# Fitting a helical minibinder to human Protein C10

This site on human Protein C10 asks a binder to satisfy two kinds of surface at once. Its helices present hydrocarbon side chains bordered by charged residues, while a neighbouring proline-rich loop mixes nonpolar groups with exposed backbone. A partner has to cover the oily patches and compensate any polar groups that it cuts off from water.

The target sequence is: ASASTQPAALSAEQAKVVLAEVIQAFSAPENAVRMDEARDNACNDMGKMLQFVLPVATQIQQEVIKAYGFSCDGEGVLKFARLVKSYEAQDPEIASLSGKLKALFLPPMTLPPHGPAAGGSVAAS

The starting 85-residue minibinder is: SQSPAELRAERRFWRNFFMFLRNYRNKAKRELAINERKLRRMKGSSKDAIKLRKKITMLKVIIFYFNWWMEAIREYLNEIERELQ

Here is the predicted structure of the unmutated complex.
């Protein structure tokens, strides 16, 4: 049987649904515990962060997106991430969701300068 | 509103973080090239080849996400620079 990978077919609406499921999967109690344990083991060391946290996060993503035809050999995660990135600029909901995904790894960008959009309502304090 | 001192501290932190990601991404790219070459010399179904494919997959994921994160950090740093002007 031929491989059934069809990754380029997702619309922005479909990608948003899948991305939301990925984010929700990180909120599942067992996955949240796994992520917290990995972060604790990293001890604020970015090398250990990559060593412990990124593999767990990648596995969780793979488990969700493979149901949508993405391959299991790393290309599936890459193709999905590429689709999300391609939609970020044009879909604020995808940008918000991908921001949540980034927040699993990055410190908060919660002290934004007041750029052209003045008002600065995104500072998390 | 952010003081100039707070903006400079934020800039310093994110510049260092960007440099760390870039250095790690470059190391991952070199390791990826080495491992891809090694894989081409192996029997495709061996246990060692299967294990190596998983490592290659992780390296590719690291490289993509670090590039994506570095883009976001660059944009943030540009905003900080504009505020400091």
């Amino acid at each position: 049987a031929s491989a059934s990978t069809q990754p380029a077919a997702l619309s922005a609406e479909q990608a948003k649904v899948v991305l939301a499921e990925v984010i929700q999967a990180f909120s599942a109690p067992e996955n949240a515990v796994r992520m917290d344990e990995a972060r604790d083991n990293a001890c604020n060391d970015m090398g250990k962060m990559l060593q412990f946290v990124l593999p767990v996060a990648t596995q969780i993503q793979q488990e969700v997106i493979k149901a949508y035809g993405f391959s299991c050999d790393g290309e599936g995660v890459l193709k999905f991430a590429r689709l999300v990135k391609s939609y970020e600029a044009q879909d604020p909901e995808i940008a918000s969701l991908s921001g949540k995904l980034k927040a699993l790894f990055l410190p908060p960008m919660t002290l934004p300068p007041h750029g052209p959009a003045a008002g600065g309502s995104v500072a998390a304090s | 509103s952010q003081s100039p001192a707070e903006l400079r501290a934020e800039r310093r932190f994110w510049r260092n973080f960007f440099m760390f990601l870039r250095n790690y991404r470059n190391k991952a790219k070199r390791e990826l090239a080495i491992n891809e070459r090694k894989l081409r010399r192996m029997k495709g179904s061996s246990k060692d080849a299967i294990k190596l494919r998983k490592k290659i997959t992780m390296l590719k994921v690291i490289i993509f996400y670090f590039n994506w994160w570095m883009e976001a950090i660059r944009e943030y740093l540009n905003e900080i620079e504009r505020e400091l002007q």

The binder's first helix lies against target Met46 and the loop around target Pro107. Its second helix crosses the target's helices and reaches target Leu111. Every structure and binding outcome described here comes from computational prediction, not measurement. Each round modifies the current lead, meaning the best design so far.

## Round 1: Ser1Tyr

Carrying Ser1Tyr, the modelled complex appears about as stable as the starting one. The binder's terminal serine has no steady partner, whereas tyrosine reaches target His114. Meanwhile, binder Tyr76 loses its hydrogen bond to the backbone of target Leu111. A contact from a flexible chain end may be worth little, and the start remains the current lead.

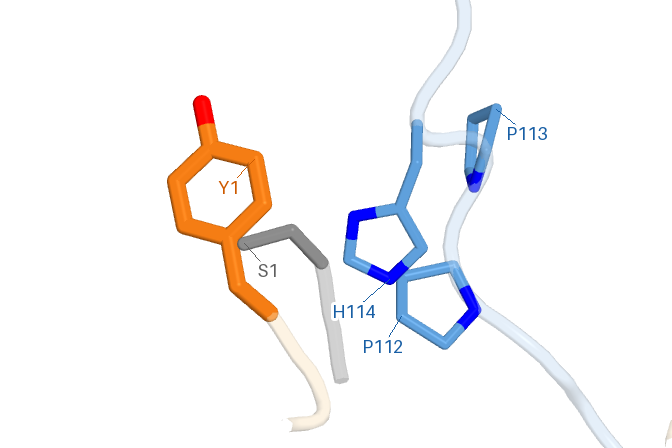
Ser1Tyr near target Pro112, Pro113 and His114, with the old binder laid onto the new pose, the old side chain gray, the new one orange and target residues blue. Each close-up shows one of several predicted models, with close polar atoms joined by dashes; only those that persist from model to model count as bonds in the text.

## Round 2: Thr57Asp/Val61Leu/Ile80Trp

As far as predicted binding goes, Thr57Asp/Val61Leu/Ile80Trp is detrimental. On the binder's second helix, Leu61 adds contact with target Leu78, and Trp80 finds target Pro116. Binder Asp57 still meets target Gly74 but brings a negative charge close to target Asp73 and Glu75. Repulsion plausibly outweighs the added packing, and the set is dropped.

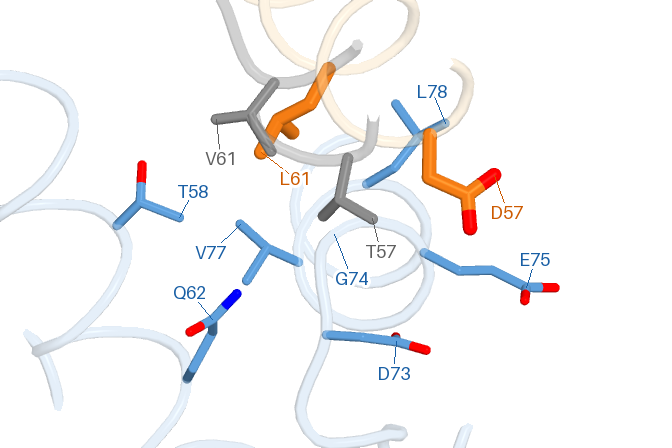
Val61Leu and Thr57Asp beside target Asp73, Gly74, Glu75, Val77 and Leu78.

## Round 3: Ser1Asn/Glu10Trp/Lys60His

Ser1Asn/Glu10Trp/Lys60His sharply reduces predicted binding and is discarded. In the current lead, binder Glu10 touches target Leu111, while binder Lys60 lies against target Leu78 and forms a salt bridge with target Glu75. Histidine, shorter and mostly neutral, would struggle to keep that bridge. However, the variant cannot be placed reliably on the target, so the cause stays uncertain.

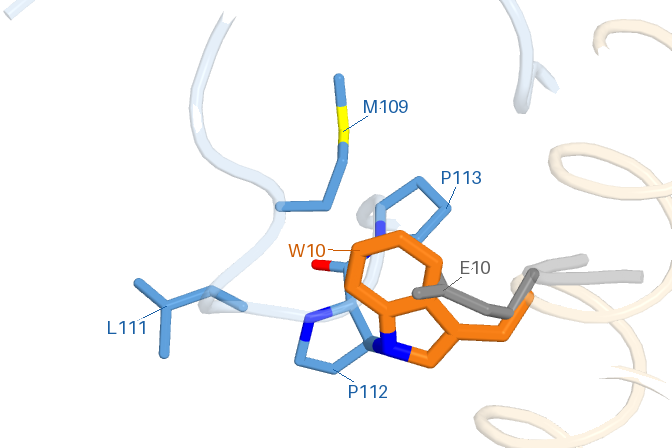
Glu10Trp with target Met109, Leu111, Pro112 and Pro113.

## Round 4: Val61Leu/Glu79Arg

The predicted effect of Val61Leu/Glu79Arg on binding is favorable, and this variant becomes the current lead. Binder Val61 reaches only target Val77, while the longer leucine also meets target Gly74 and Leu78. Binder Glu79 merely grazes the loop, whereas arginine rests against target Pro113. Either closer fit could explain the gain.

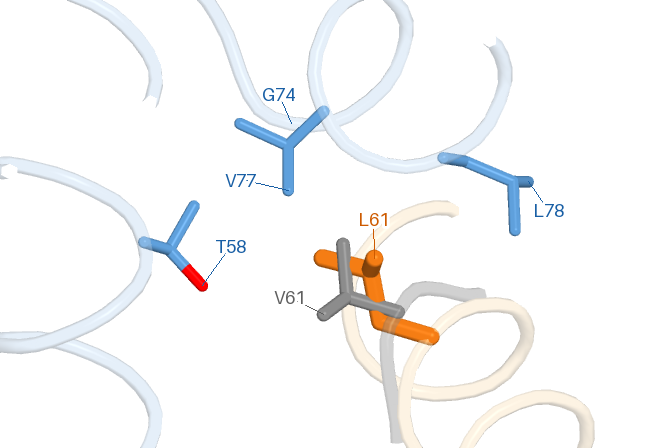
Val61Leu among target Thr58, Gly74, Val77 and Leu78.

## Round 5: Gln2Trp/Trp14Phe

With Gln2Trp/Trp14Phe, the computed complex looks about as stable as the current lead's, so neither replacement is kept. Binder position 2 trades a hydrogen bond to target Thr110 for packing against Thr110 and Leu111. On the binder's first helix, Phe14 covers target Pro107 and Met109 as tryptophan does, suggesting that a smaller ring suffices.

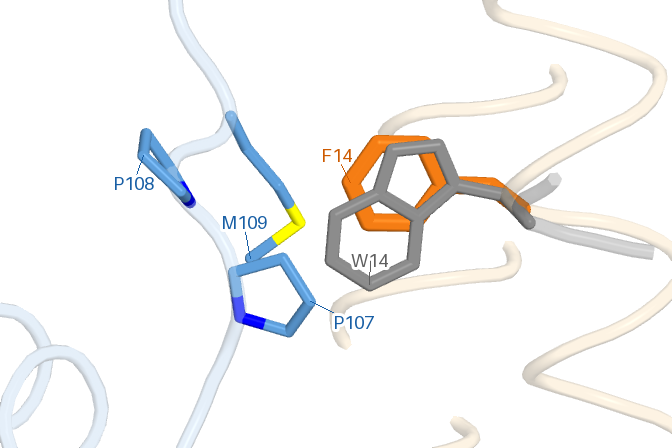
Trp14Phe beside target Pro107, Pro108 and Met109.

## Round 6: Phe17Ile/Thr57Asn/Met58Phe

For modelled binding, Phe17Ile/Thr57Asn/Met58Phe is harmful, and the current lead stands. Binder Ile17 keeps target Pro107 but loses target Met46 and Leu106. Binder Asn57 gives up threonine's hydrogen bond to target Glu75 and its contact with target Gly74. Binder Phe58 engages target Leu54 and Pro55 more fully than methionine does, apparently without making up for those losses.

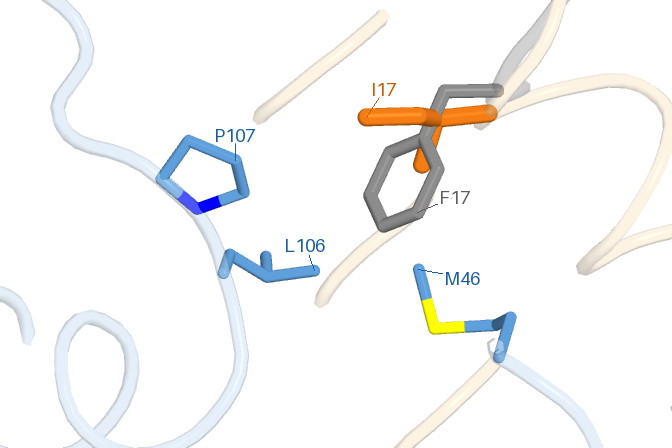
Phe17Ile with target Met46, Leu106 and Pro107.

## Round 7: Phe17Lys/Phe20Gln/Trp69Leu

Phe17Lys/Phe20Gln/Trp69Leu improves predicted binding, and all three replacements enter the current lead. Binder Lys17 and Gln20 keep the phenylalanines' contact with target Met46 and add hydrogen bonds to the target backbone, at Asn44 and Met46 respectively. Lys17 no longer reaches target Leu106 or Pro107. Binder Leu69 retains tryptophan's partners, target Lys102, Phe105 and Leu106.

Lysine and glutamine may suit this spot because their carbon stems cover methionine while their polar tips satisfy backbone. No replacement is tested alone, however, so the credit cannot be assigned.

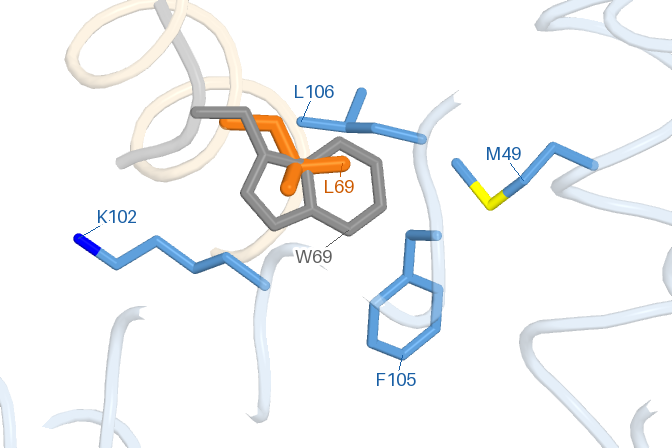
Trp69Leu among target Met49, Lys102, Phe105 and Leu106.

## Round 8: Gln2Trp

The computed effect of Gln2Trp on binding is neutral, and it is not adopted. Tryptophan again exchanges glutamine's hydrogen bond to target Thr110 for packing against target Thr110 and Leu111. Binder Glu10 also loses its hydrogen bonds to that threonine, so nonpolar gains and polar losses may roughly cancel.

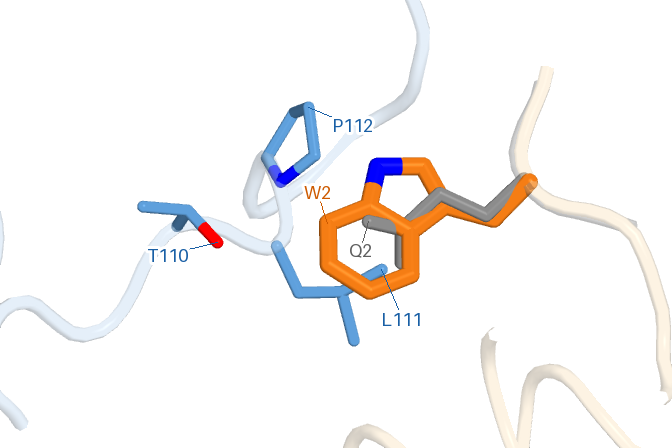
Gln2Trp beside target Thr110, Leu111 and Pro112.

## Round 9: Gln2Trp/Trp14Phe

Carrying Gln2Trp/Trp14Phe, the modelled complex appears about as stable as that of the updated current lead. Binder Trp2 makes the same trade as before, and binder Phe14 keeps target Pro107 and Met109 but loses Leu106. Binder Ile73 picks up target Leu106 and Met109, perhaps compensating. The pair is left out.

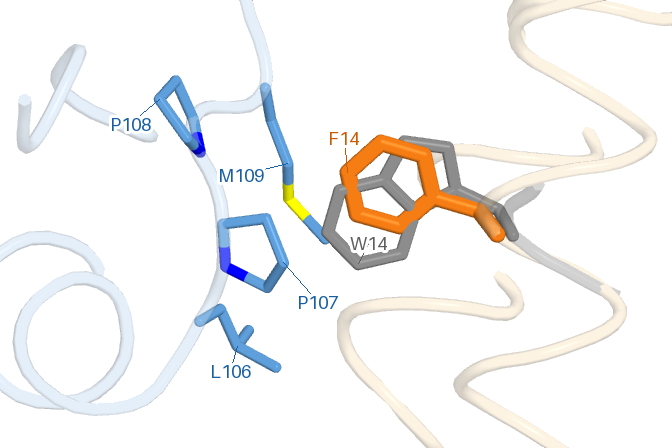
Trp14Phe with target Leu106, Pro107, Pro108 and Met109.

## Round 10: Thr57Tyr/Glu75Asn/Arg79Asp

In terms of expected binding, Thr57Tyr/Glu75Asn/Arg79Asp is detrimental and is set aside. Binder Arg79 hydrogen-bonds to the backbone of target Leu111 and Pro112, which the short aspartate, lacking a side-chain donor, fails to do. Binder Tyr57 touches target Glu75 without threonine's hydrogen bond. The binder's own Glu75 has only marginal contacts to lose, so the other two replacements are likelier causes.

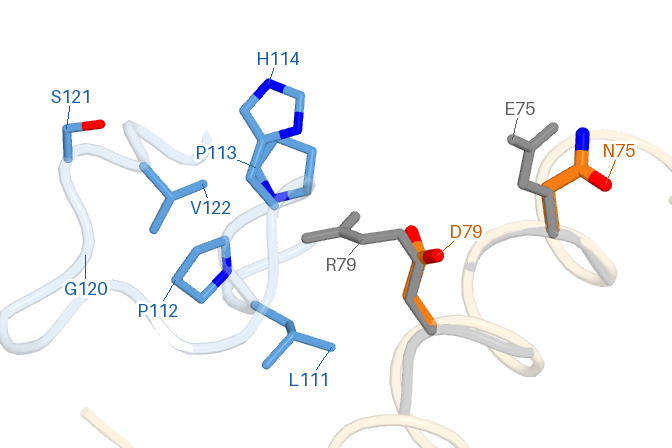
Arg79Asp and Glu75Asn with target Leu111 through His114 and Gly120 through Val122.

## Round 11: Glu83Met

Glu83Met does essentially nothing to predicted binding and is not retained. Near the end of the binder's second helix, glutamate rests against target Leu111, which methionine only brushes. Binder Arg79 also loses its hydrogen bond to that leucine's backbone. A more hydrophobic side chain probably offers little unless it is buried.

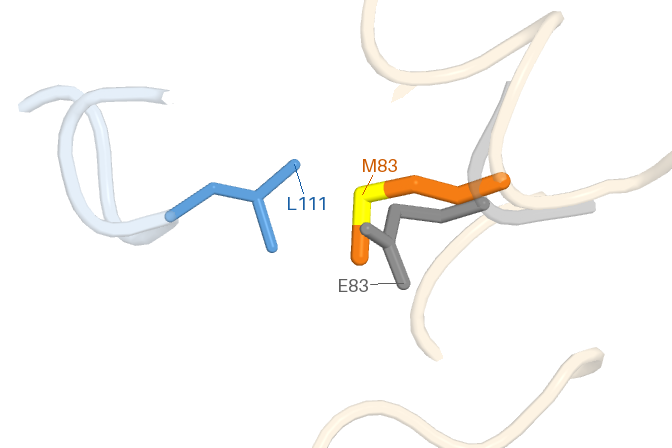
Glu83Met beside target Leu111.

## Round 12: Trp14Met/Gln85Asn

The modelled effect of Trp14Met/Gln85Asn on binding is neutral, leaving the current lead unchanged. Like phenylalanine, binder Met14 holds target Pro107 and Met109 while releasing Leu106, so this position seems not to require an aromatic ring. Binder position 85 has no lasting target contact with either amide.

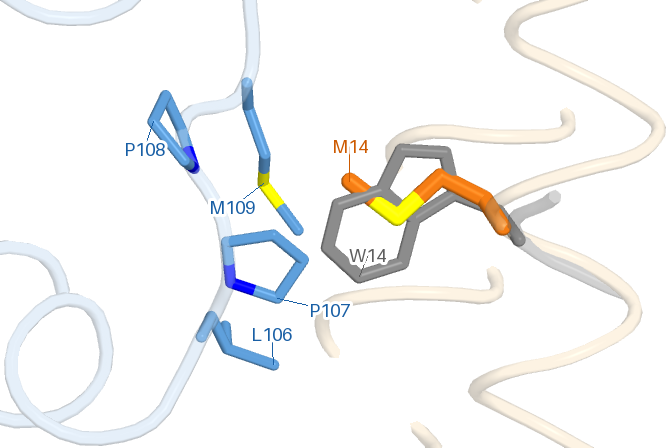
Trp14Met alongside target Leu106, Pro107, Pro108 and Met109.

## Round 13: Leu61Val/Leu69Val

With Leu61Val/Leu69Val, the predicted complex appears less stable, so both leucines stay. Binder Leu61 contacts target Thr58, Val77 and Leu78, but valine meets only target Gly74. Binder Val69 keeps target Leu106 and loses Lys102 and Phe105. Valine is probably too short at one or both sites, and its branching near the backbone also suits helices less well.

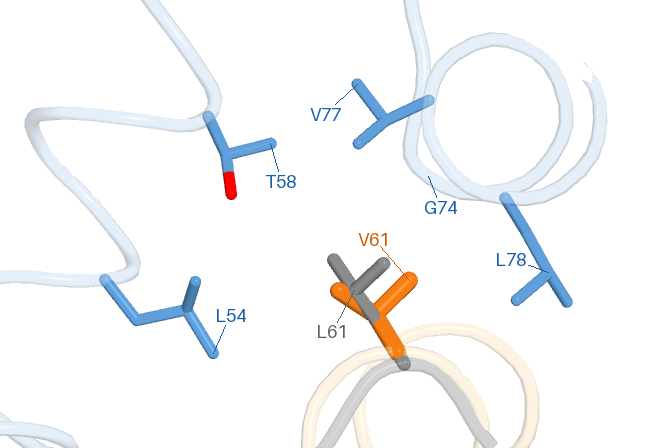
Leu61Val among target Leu54, Thr58, Gly74, Val77 and Leu78.

## Round 14: Leu61Tyr/Tyr76Gly/Arg82Val

As far as computed binding goes, Leu61Tyr/Tyr76Gly/Arg82Val is severely detrimental and is rejected. Binder Tyr76 covers target Met109 and Leu111 and hydrogen-bonds to the backbone of target Thr110 and Leu111. Glycine loses all of this and may loosen the helix.

The bulkier binder Tyr61 keeps target Val77 and Leu78, reaches target Leu54 and hydrogen-bonds to target Gln61, while the binder as a whole shifts position. Binder position 82 has no steady contact before or after. Losing Tyr76 is a plausible cause, though crowding by Tyr61 could contribute.

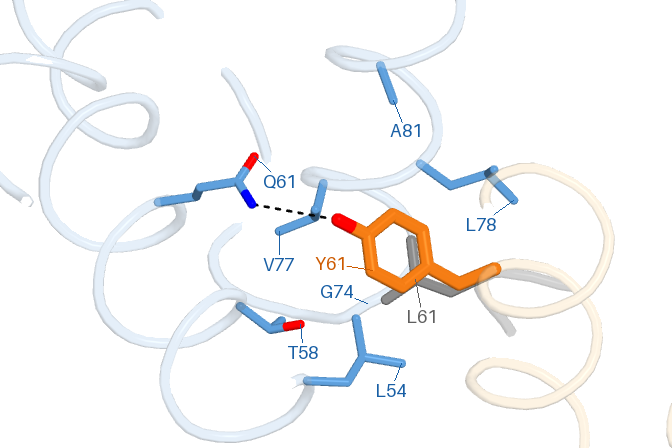
Leu61Tyr with target Leu54, Thr58, Gln61, Val77 and Leu78.

## Round 15: Gln2Trp/Glu83Met

Gln2Trp/Glu83Met leaves predicted binding essentially unchanged and is not carried forward. Both new side chains lie against target Leu111, but hydrogen bonds disappear between binder positions 2 and 10 and target Thr110, and between binder Arg79 and target Leu111. Extra nonpolar cover again seems only to offset lost polar contacts.

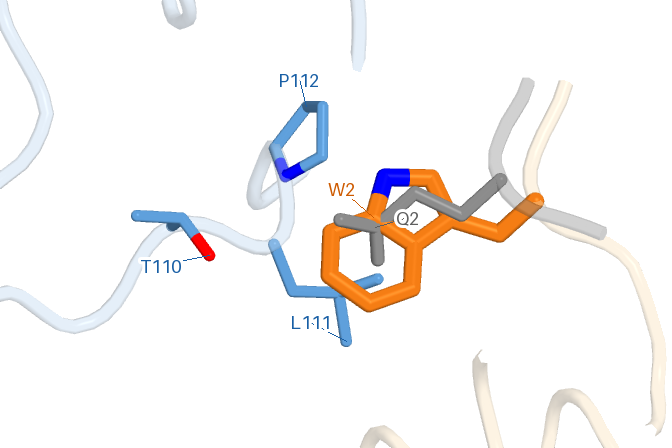
Gln2Trp near target Thr110, Leu111 and Pro112.

## Round 16: Glu83Ile

The expected effect of Glu83Ile on binding is neutral, so glutamate stays. Isoleucine touches target Leu111 just as glutamate does, while binder Arg79 moves a backbone hydrogen bond from target Leu111 to Pro113. Together with the methionine result, this suggests a tolerant position at the rim of the interface.

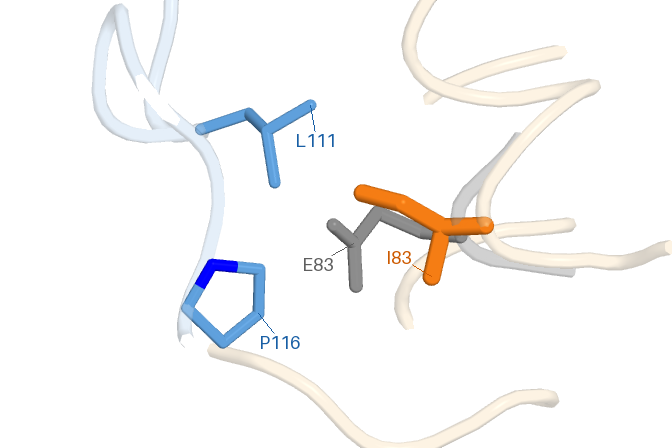
Glu83Ile with target Leu111 and Pro116.

## Round 17: Phe66Ala

Carrying Phe66Ala, the modelled complex appears more stable, and the variant becomes the current lead. Binder Phe66 sits against target Leu50, which alanine scarcely reaches. Yet other contacts appear along the second helix: binder Met58 with target Pro55, binder Leu61 with target Gly74, and binder Ile73 with target Leu106. This lone replacement earns the credit, perhaps because removing the ring lets the helix settle more snugly.

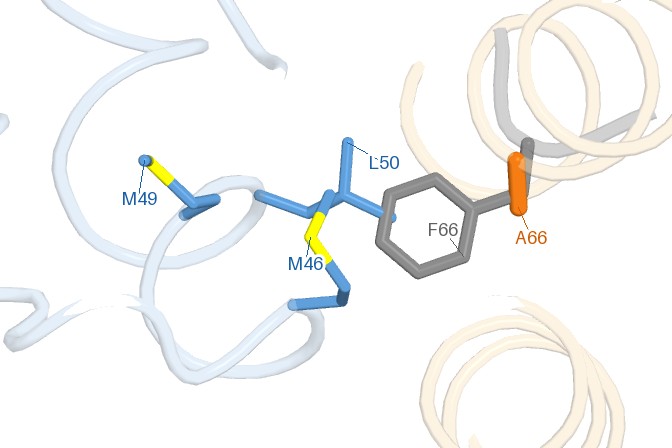
Phe66Ala beside target Met46, Met49 and Leu50.

## The resulting design

The best design overall carries Phe17Lys/Phe20Gln/Val61Leu/Phe66Ala/Trp69Leu/Glu79Arg. It is predicted to bind far better than the start, and its interface is modelled with confidence.

Its sequence is: SQSPAELRAERRFWRNKFMQLRNYRNKAKRELAINERKLRRMKGSSKDAIKLRKKITMLKLIIFYANWLMEAIREYLNRIERELQ

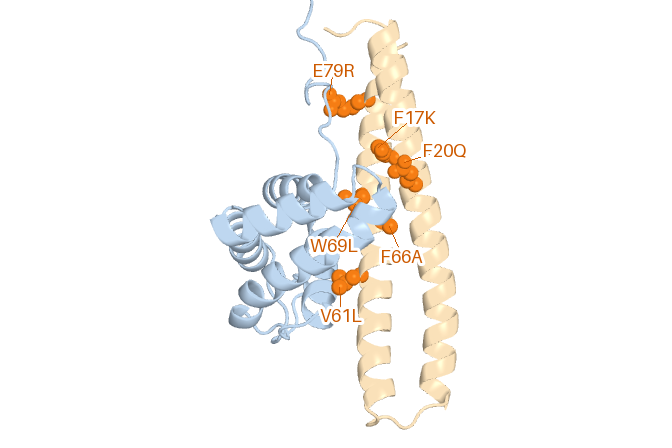
The whole final complex, with the target pale blue, the binder pale orange and side chains that differ from the start shown as orange spheres.

## What Protein C10 wants from a binder

Against the target's helices, the predictions favor nonpolar side chains of matched size: leucine at binder positions 61 and 69, and alanine over phenylalanine at 66. Binder Phe64, Tyr65 and Trp68 supply aromatic packing, and binder Glu71 forms a salt bridge with target Lys85, although no round varies these four.

Along the target's loops, the predictions favor side chains that combine packing with hydrogen bonds to backbone, as binder Lys17, Gln20, Tyr76 and Arg79 do. Binder position 14 accepts tryptophan, phenylalanine or methionine, while the more hydrophobic residues tried at binder positions 1, 2 and 83 bring no computed gain.

The predictions disfavor designs that shorten both binder leucines, strip away Tyr76, reverse the charge of Arg79 or replace Glu10 and Lys60 together. They also favor keeping binder Thr57, where aspartate would face the target's acidic Asp73 and Glu75. These cautions all come from combined replacements, so each is firmer for the combination than for any single position.